The target is a Rieske domain-containing protein from Pseudomonadota.

Target sequence: MKRIKVAGSNDVKETQLHAVQANGQSVLLTRVQGKVCAISSKCTHLGLSMKGGKVVDGVIQCPWHGSRFDICTGKNLNWANSFLGIPMPKFMHGMIGMGKKPAPVPTFKASEEEGAVFVEMP

Starting minibinder sequence: DNESMSGLSPAYLEYLREMATELANTVLGALRIKKFTVKSMRFRMENGHLIMYVEFFDRDGELHRDAFRLESEKEYEEMVNQ

The predicted pose of the binder on its target:
Amino acid sequence: MKRIKVAGSNDVKETQLHAVQANGQSVLLTRVQGKVCAISSKCTHLGLSMKGGKVVDGVIQCPWHGSRFDICTGKNLNWANSFLGIPMPKFMHGMIGMGKKPAPVPTFKASEEEGAVFVEMP
Amino acid sequence: DNESMSGLSPAYLEYLREMATELANTVLGALRIKKFTVKSMRFRMENGHLIMYVEFFDRDGELHRDAFRLESEKEYEEMVNQ
């Protein structure tokens, strides 16, 4: 585990994603009820970046197929159900999924110290 | 000609034709709503599944690729025989 300074505390805000590189990985940061949470940018559905995703109430929604994850835990809350923000009929949801089962997104321990944000990376 | 296609039941082949059409129309409709441009749309049988591959340009002209997988004959039979 390697503790890496990735941002200033003022760079990481509520309801906004702040993208950083840490130990060769793309990581998305946001603030949830005052605490910084760090999640891999890579959606577990098809591996596409969630950098352009929406954040509401600590939940990130992947812009590609609509999978939703808790930002602080990485837990999958909903699996692929749309295409480019357009809802697809329920009988098509398996077709989007490509046979992949719902899976969480990796998260990383984040801390703040003297106005800086640090992330622990494997 | 794909031997996997020639050995499939007529009922499943009709199901595939209907579902592939509905899927294609739904995806094309979404692309139209987003004002994205379709580059290609192709169907391919892979490991017992018909897969629709789509390439499209977003409003900034960036190319994206996506894929959608229809049920296998086994999965279809399980659905109709519940």
């Amino acid at each position: 585990m390697k503790r890496i300074k990735v941002a200033g505390s003022n760079d990481v805000k509520e309801t906004q994603l702040h993208a950083v590189q840490a130990n060769g990985q793309s990581v998305l940061l946001t603030r949830v009820q005052g605490k910084v949470c760090a999640i891999s940018s890579k959606c577990t559905h098809l591996g596409l970046s969630m950098k352009g995703g929406k954040v509401v109430d600590g939940v990130i929604q992947c812009p590609w197929h609509g999978s939703r994850f808790d930002i602080c835990t990485g837990k999958n809350l909903n699996w692929a159900n749309s295409f480019l923000g357009i809802p697809m009929p329920k009988f098509m949801h398996g077709m989007i999924g490509m046979g992949k089962k719902p899976a969480p997104v990796p998260t990383f321990k984040a801390s703040e110290e003297e106005g800086a944000v640090f992330v622990e990376m494997p | 000609d794909n031997e996997s296609m020639s050995g499939l039941s007529p009922a499943y082949l009709e199901y595939l034709r209907e579902m592939a059409t509905e899927l294609a129309n739904t995806v094309l409709g979404a692309l139209r709503i987003k004002k994205f441009t379709v580059k290609s749309m192709r169907f391919r049988m892979e490991n017992g599944h018909l897969i629709m591959y789509v390439e499209f340009f977003d409003r900034d002209g960036e190319l994206h690729r996506d894929a959608f997988r229809l049920e296998s004959e086994k999965e279809y039979e399980e659905m109709v025989n519940q």

All structures and binding effects described here are inferred by computation, not observed in experiments.

## Variant 1

Thr26Ile, Arg69His and Glu71Arg alter the starting binder, which is the initial reference. Helical Thr26 contacts target Met88 and Met92. Arg69, in strand 3, shares a backbone hydrogen bond with target Met95 and touches Met98, while loop residue Glu71 grazes target Phe91 and Met95.

Relative to the reference, these mutations make a far poorer predicted binder. No reliable complex emerges, so the cause is unresolved. The mutations are discarded, as are those of any variant that fails to improve on the reference.

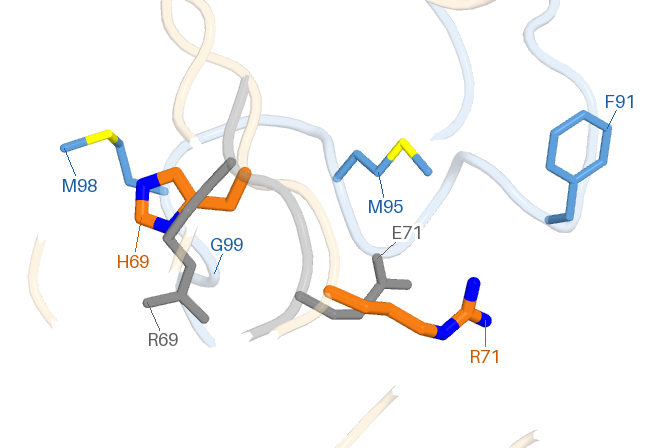
Arg69His and Glu71Arg near target Phe91, Met95 and Met98, with old side chains gray, new ones orange and target residues blue. Throughout, dashed lines are the polar contacts of just the one model drawn; the discussion ignores those that don't recur across predictions.

## Variant 2

Ala30Leu and Lys34Tyr both lie in helix 1. Ala30 rests against target Phe83 and Ile86, and Lys34 brushes target Leu84 and Ile86.

The computed binding verdict is strongly unfavorable, and the binder's placement is uncertain. Leucine may crowd a space suited to alanine, although tyrosine could also be responsible.

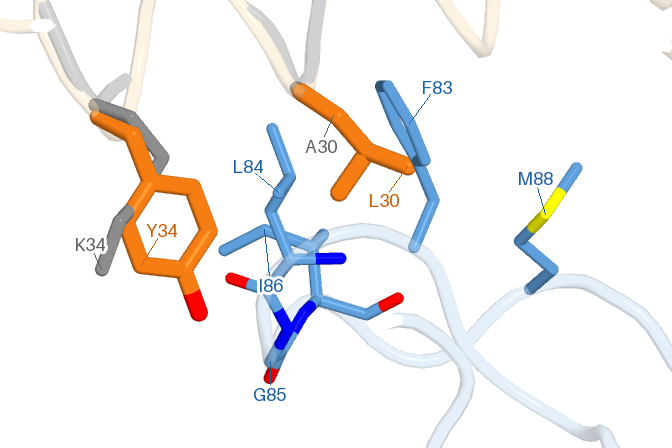
Ala30Leu and Lys34Tyr near target Phe83, Leu84 and Ile86, with the variant overlaid on the reference pose.

## Variant 3

His64Ser replaces a strand 3 residue lying against target Trp64. Leu70Phe replaces a loop residue touching target Met95.

The pair is predicted to reduce affinity. Ser64 has no stable target contact, while Phe70 still meets Met95. Binder Glu22 and Leu23 gain contacts with target Phe91 and Met92, respectively, but binder Ile51 and Phe68 lose target Met98 and Met88. Removing the histidine ring from beside the tryptophan plausibly contributes.

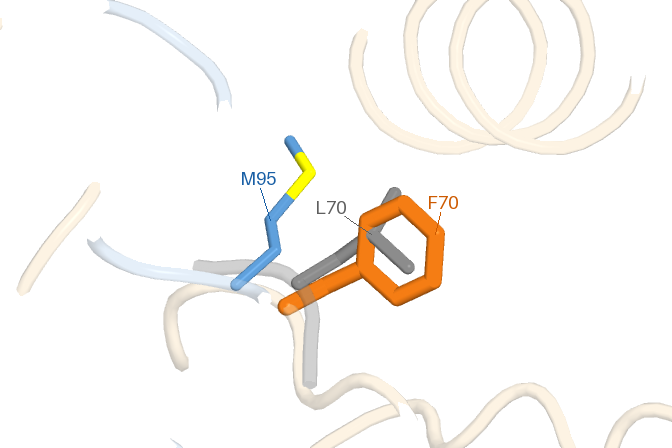
Leu70Phe beside target Met95.

## Variant 4

Leu23Val in helix 1 and Leu70Glu in the loop change two leucines that contact target Met95.

Predicted binding deteriorates sharply versus the reference, with no dependable binding arrangement. Shortening one leucine and replacing the other with a charged residue probably deprives the methionine of nonpolar cover.

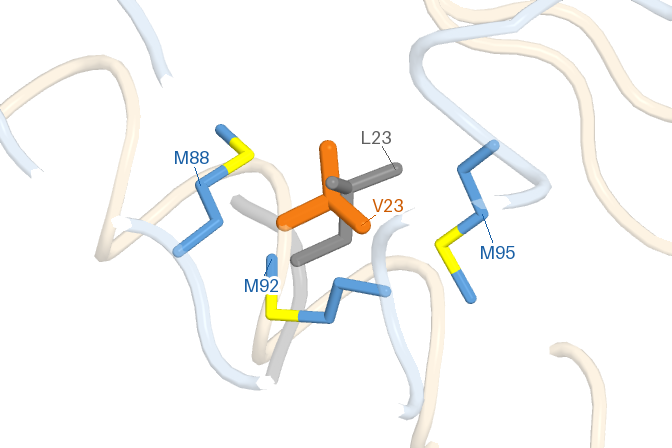
Leu23Val near target Met88, Met92 and Met95.

## Variant 5

Glu22Val changes a helix 1 residue that skims target Phe91 and Met92. Asp66Ser changes a strand 3 residue that hydrogen-bonds to target His65 and lies against both His65 and Phe83.

Modelled engagement of the target wanes greatly. Val22 contacts Phe91, and Ser66 keeps the hydrogen bond but loses the packing. Binder Phe56 gains target Trp64, while binder Phe68 loses target Met88. Aspartate's shape or charge may matter beyond the hydrogen bond, though valine, a poor helix former, is also a suspect.

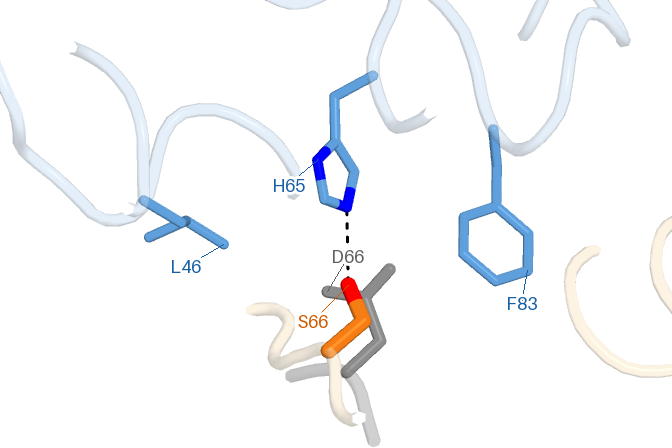
Asp66Ser near target Leu46, His65 and Phe83.

## Variant 6

Leu23Trp and Ala67Val enlarge residues in helix 1 and strand 3 that touch target Met95 and Met98, respectively.

The predicted interaction suffers severely, and the complex cannot be modelled with confidence. Tryptophan may overfill the space beside Met95. Both replacements of Leu23 so far accompany large losses, which suggests a narrow size preference, but neither occurs alone.

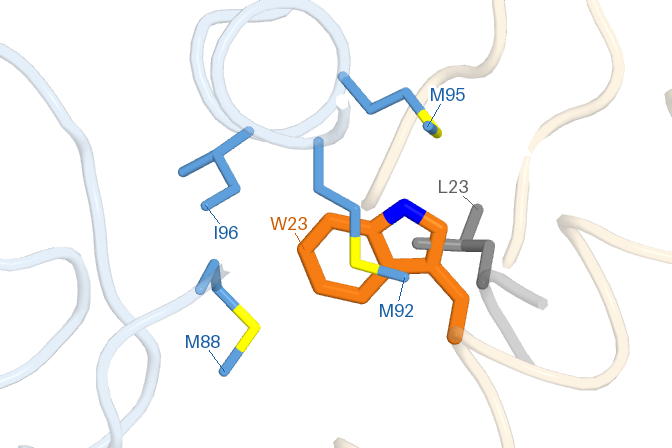
Leu23Trp among target Met88, Met92, Met95 and Ile96.

## Variant 7

Ile33Ser replaces a helix 1 residue nestled against target Ile86. Arg69Gln changes the strand residue that bonds to the backbone of target Met95 and touches Met98.

The result is a much poorer predicted binder than the reference. Gln69 keeps both interactions, whereas Ser33 only grazes Ile86. Binder Leu31 takes up a contact with target Leu84 as binder Phe56 loses one. The thinner hydrophobic cover on Ile86 is the most apparent explanation.

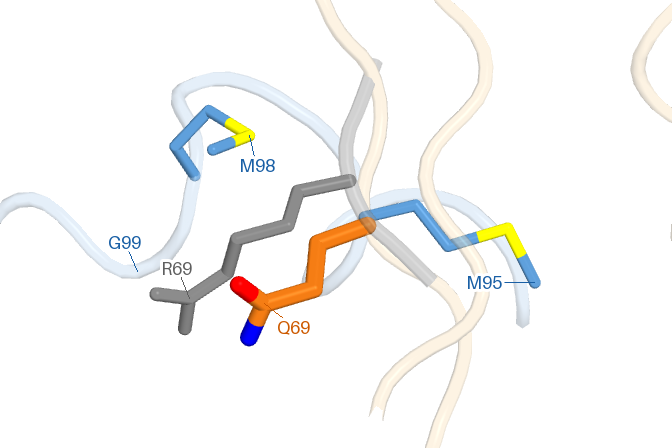
Arg69Gln near target Met95, Met98 and Gly99.

## Variant 8

Leu31Lys changes a helix 1 contact with target Phe83, and Phe36Tyr changes a loop contact with target Leu84.

The modelled verdict on binding is very unfavorable. No trustworthy structure is available, but both mutations bring polar groups to a greasy patch, where shedding their water is likely to be costly.

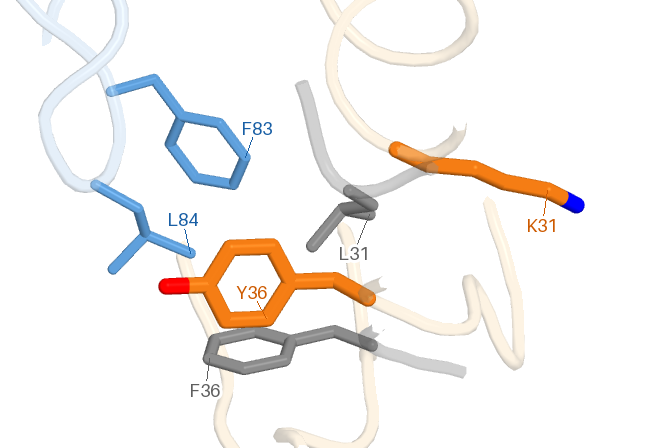
Phe36Tyr and Leu31Lys near target Phe83 and Leu84.

## Variant 9

Leu31Arg again alters the leucine beside target Phe83. Phe56Asn replaces a strand 2 ring that contacts target Phe83 and Leu84.

These mutations are computed to be strongly affinity-reducing, and the binding mode is unresolved. As in variant 8, added polarity probably suits this patch badly. The binder's own hydrophobic core may also be disturbed.

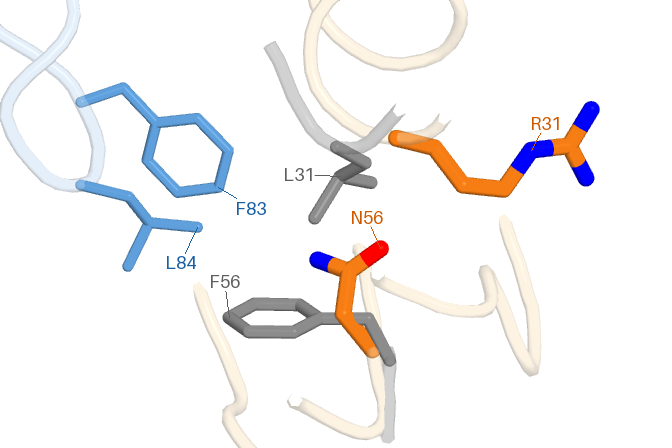
Phe56Asn and Leu31Arg near target Phe83 and Leu84, with the variant superimposed on the reference pose.

## Variant 10

Val27Ile lengthens a helix 1 side chain facing target Phe83. Phe36Met replaces the loop ring touching target Leu84.

Predicted binding improves, and this variant becomes the reference. Both new residues keep their partners. Binder Lys34 now hydrogen-bonds to the backbone of target Leu84 and contacts Ile86, and binder Glu22 settles against target Phe91. Binder Ala30 and Phe68 lose target Ile86 and Met88, respectively. A slightly larger branched chain and a flexible methionine may fit the patch more closely while keeping it nonpolar.

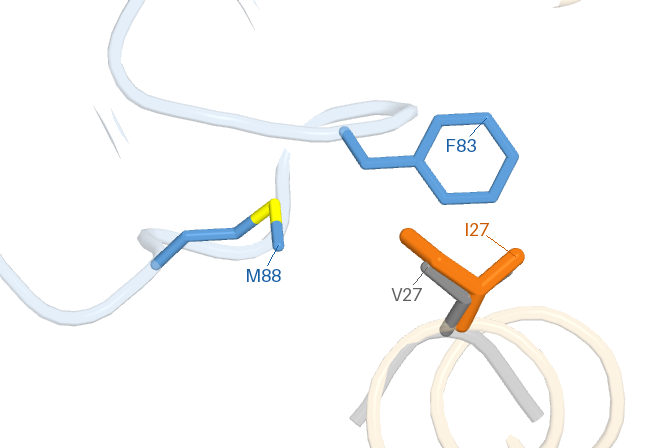
Val27Ile near target Phe83 and Met88.

## Variant 11

Glu22Tyr and Thr26Phe put rings on helix 1, where Glu22 touches target Phe91 and Thr26 touches target Met88 and Met92. Arg69Met changes the strand residue meeting target Met95 and Met98.

Computed engagement of the target weakens. Tyr22 adds target Pro89 and Met92, Phe26 adds target Ile86 and Pro89, and Met69 preserves arginine's interactions. However, binder Asp66 no longer packs against target His65. The bulky rings may shift the binder enough to offset their wider reach.

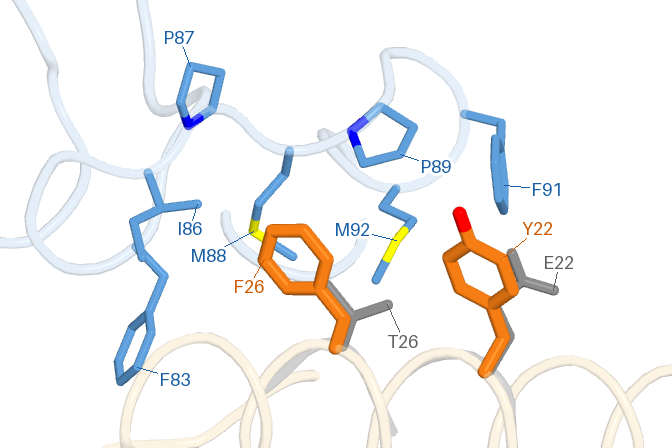
Thr26Phe and Glu22Tyr near target Ile86, Met88, Pro89, Phe91 and Met92.

## Variant 12

Glu22Tyr, Ile33Tyr and Lys34Glu all fall in helix 1. Glu22 contacts target Phe91 and Ile33 contacts target Ile86. Lys34 lies against target Leu84 and Ile86 and hydrogen-bonds to the Leu84 backbone.

The modelled interaction suffers greatly. Tyr22 reaches Phe91 and Met92, but Tyr33 and Glu34 retain only glancing contacts, and the hydrogen bond disappears. Looser cover on Ile86, also seen in variant 7, is a likely cause.

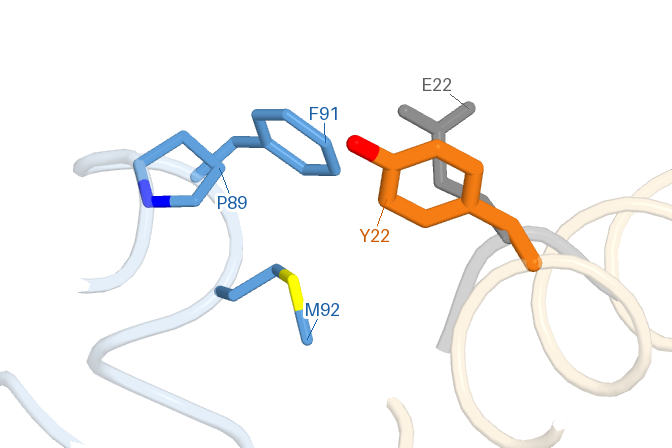
Glu22Tyr near target Pro89, Phe91 and Met92.

## Variant 13

Glu22Leu and Thr26Phe change the helical residues facing target Phe91 and target Met88 and Met92, respectively. Met36Phe restores the original ring beside target Leu84.

Compared with the reference, this is a poorer predicted binder. Leu22 and Phe36 keep their partners, Phe26 spreads over target Ile86, Pro87 and Pro89 as well, and binder Phe68 regains target Met88. Binder Lys34 loses its hydrogen bond. Again, broader contact at position 26 comes without a net benefit, perhaps because the ring displaces the helix.

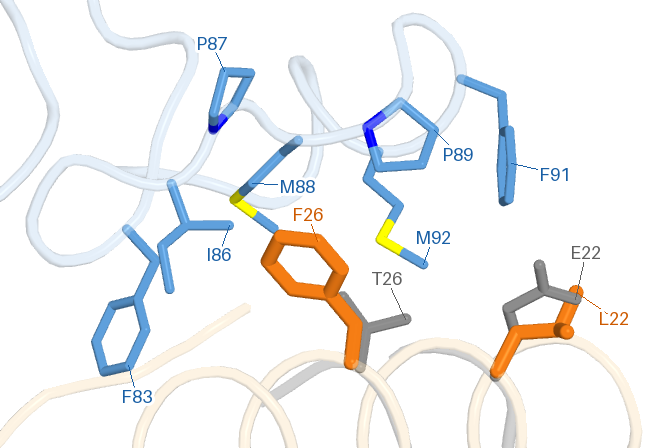
Thr26Phe and Glu22Leu near target Ile86, Met88, Pro89, Phe91 and Met92.

## Variant 14

Glu22Leu replaces the glutamate beside target Phe91, and Ile27Val restores the shorter helical residue at target Phe83.

The predicted binding verdict is unfavorable. Leu22 adds target Met92, Val27 still touches Phe83, and binder Ala30 regains target Ile86. However, binder Met36 loses target Leu84, and binder Lys34 loses its hydrogen bond there. Ile27 may help seat this region, although Glu22Leu confounds the comparison.

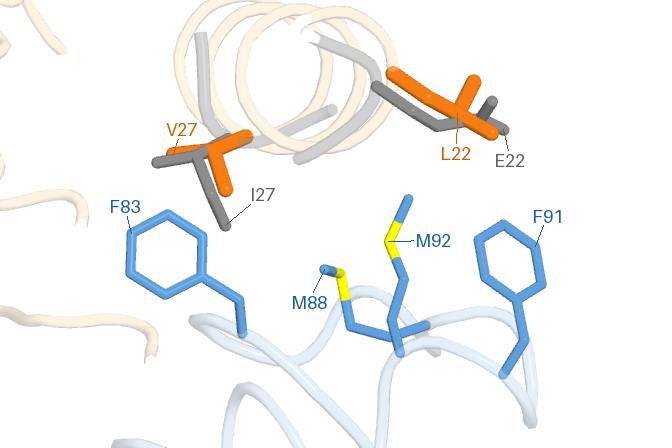
Glu22Leu and Ile27Val near target Phe83, Met88, Phe91 and Met92.

## Variant 15

Leu31Met changes a helical contact with target Phe83, Ala67Lys a strand contact with target Met98, and Glu71Leu a loop residue that brushes target Met95.

The combination is expected to reduce affinity substantially. Met31 and Lys67 retain their partners, while Leu71 makes no lasting contact. These small changes in contacts do not explain so large a loss.

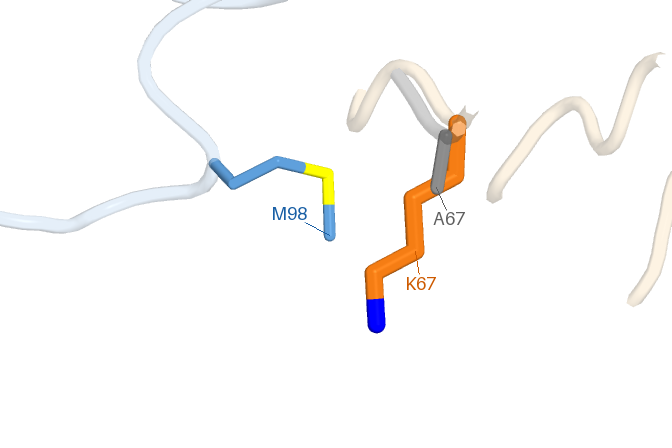
Ala67Lys beside target Met98.

## Variant 16

Glu22Ile and Lys34Leu remove charges from helix 1. Glu22 touches target Phe91, while Lys34 contacts target Leu84 and Ile86 and bonds to the Leu84 backbone. Ile51Val shortens a strand 2 residue beside target Met98.

Modelled binding improves over the reference, and all three mutations are carried forward. Each residue keeps its packing partners, though Leu34 gives up the hydrogen bond. Nonpolar side chains probably match these hydrophobic surfaces better, but the individual contributions are not separated.

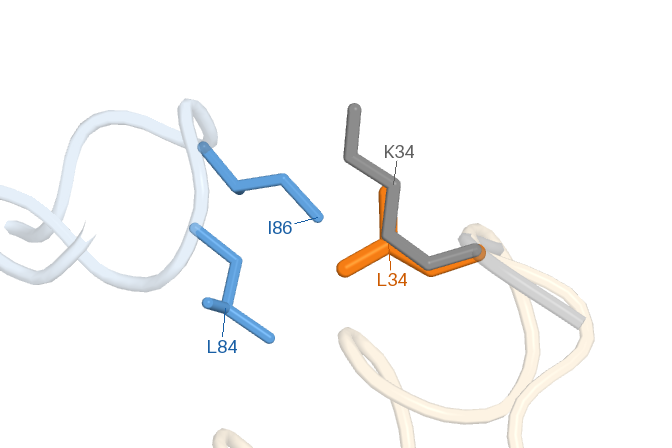
Lys34Leu beside target Leu84 and Ile86.

## Variant 17

Ser6Glu alters a loop residue with no consistent target contact. Leu34Lys replaces the helical leucine against target Leu84 and Ile86, and Arg69Met changes the strand residue meeting target Met95 and Met98.

Predicted engagement of the target wanes. Glu6 makes no stable contact, Met69 keeps the existing interactions, and Lys34 recovers its hydrogen bond to the Leu84 backbone. That bond may not repay the cost of placing a charge beside nonpolar side chains.

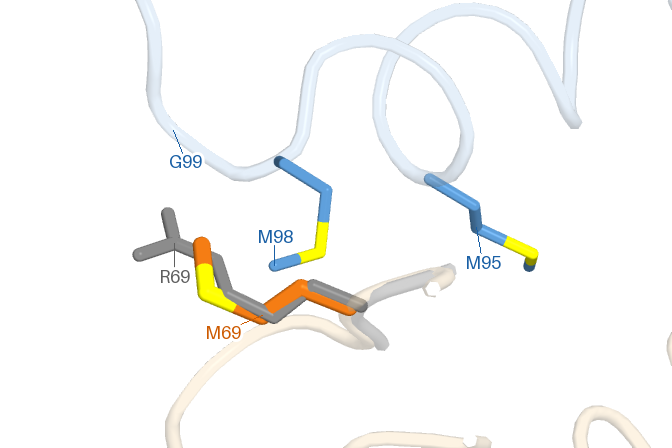
Arg69Met near target Met95, Met98 and Gly99.

## Variant 18

Leu34Lys, at the helical contact with target Leu84 and Ile86, is paired with Glu71Pro, at a loop position now without steady target contact.

The computed interaction suffers. Lys34 again forms its hydrogen bond, and Pro71 does not engage the target. Both variants that restore lysine fare worse with different accompanying mutations, which supports a preference for leucine without isolating it.

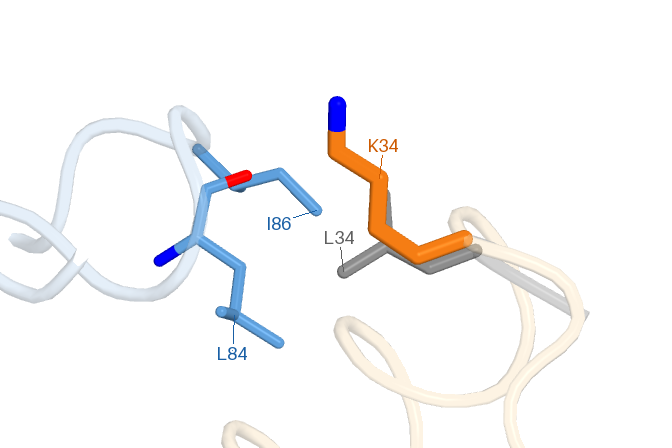
Leu34Lys beside target Leu84 and Ile86.

## Final design and target preferences

Variant 16 is the best design overall, carrying Glu22Ile, Val27Ile, Lys34Leu, Phe36Met and Ile51Val. It is predicted to bind far better than the starting design, and its interface is modelled with confidence.

Final sequence: DNESMSGLSPAYLEYLREMATILANTILGALRILKMTVKSMRFRMENGHLVMYVEFFDRDGELHRDAFRLESEKEYEEMVNQ

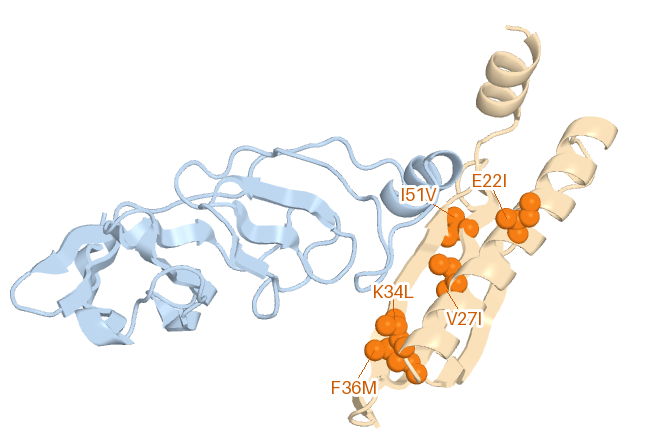
The final complex, with the target pale blue, the binder pale orange and side chains that differ from the start shown as orange spheres.

The predictions favor closely fitting, nonpolar cover for the target's Phe83, Leu84 and Ile86, supplied by binder Ile27, Ala30, Leu31, Ile33, Leu34, Met36, Phe56 and Phe68. Target Met88, Phe91, Met92 and Met95 are met by binder Met19, Ile22, Leu23 and the compact Thr26, while small Val51 and Ala67 flank target Met98. Along strand 3, the favored design keeps His64 against target Trp64, Asp66 hydrogen-bonded to target His65, and the backbone of Arg69 bonded to target Met95.

The predictions disfavor polar or charged replacements at binder positions 31, 33, 56 and 70, charge at 34, and extra bulk at 23, 26, 30 and 67. Because every variant combines mutations, these preferences remain inferences. Overall, they favor modest hydrophobic adjustments over large rings that merely touch more of the target.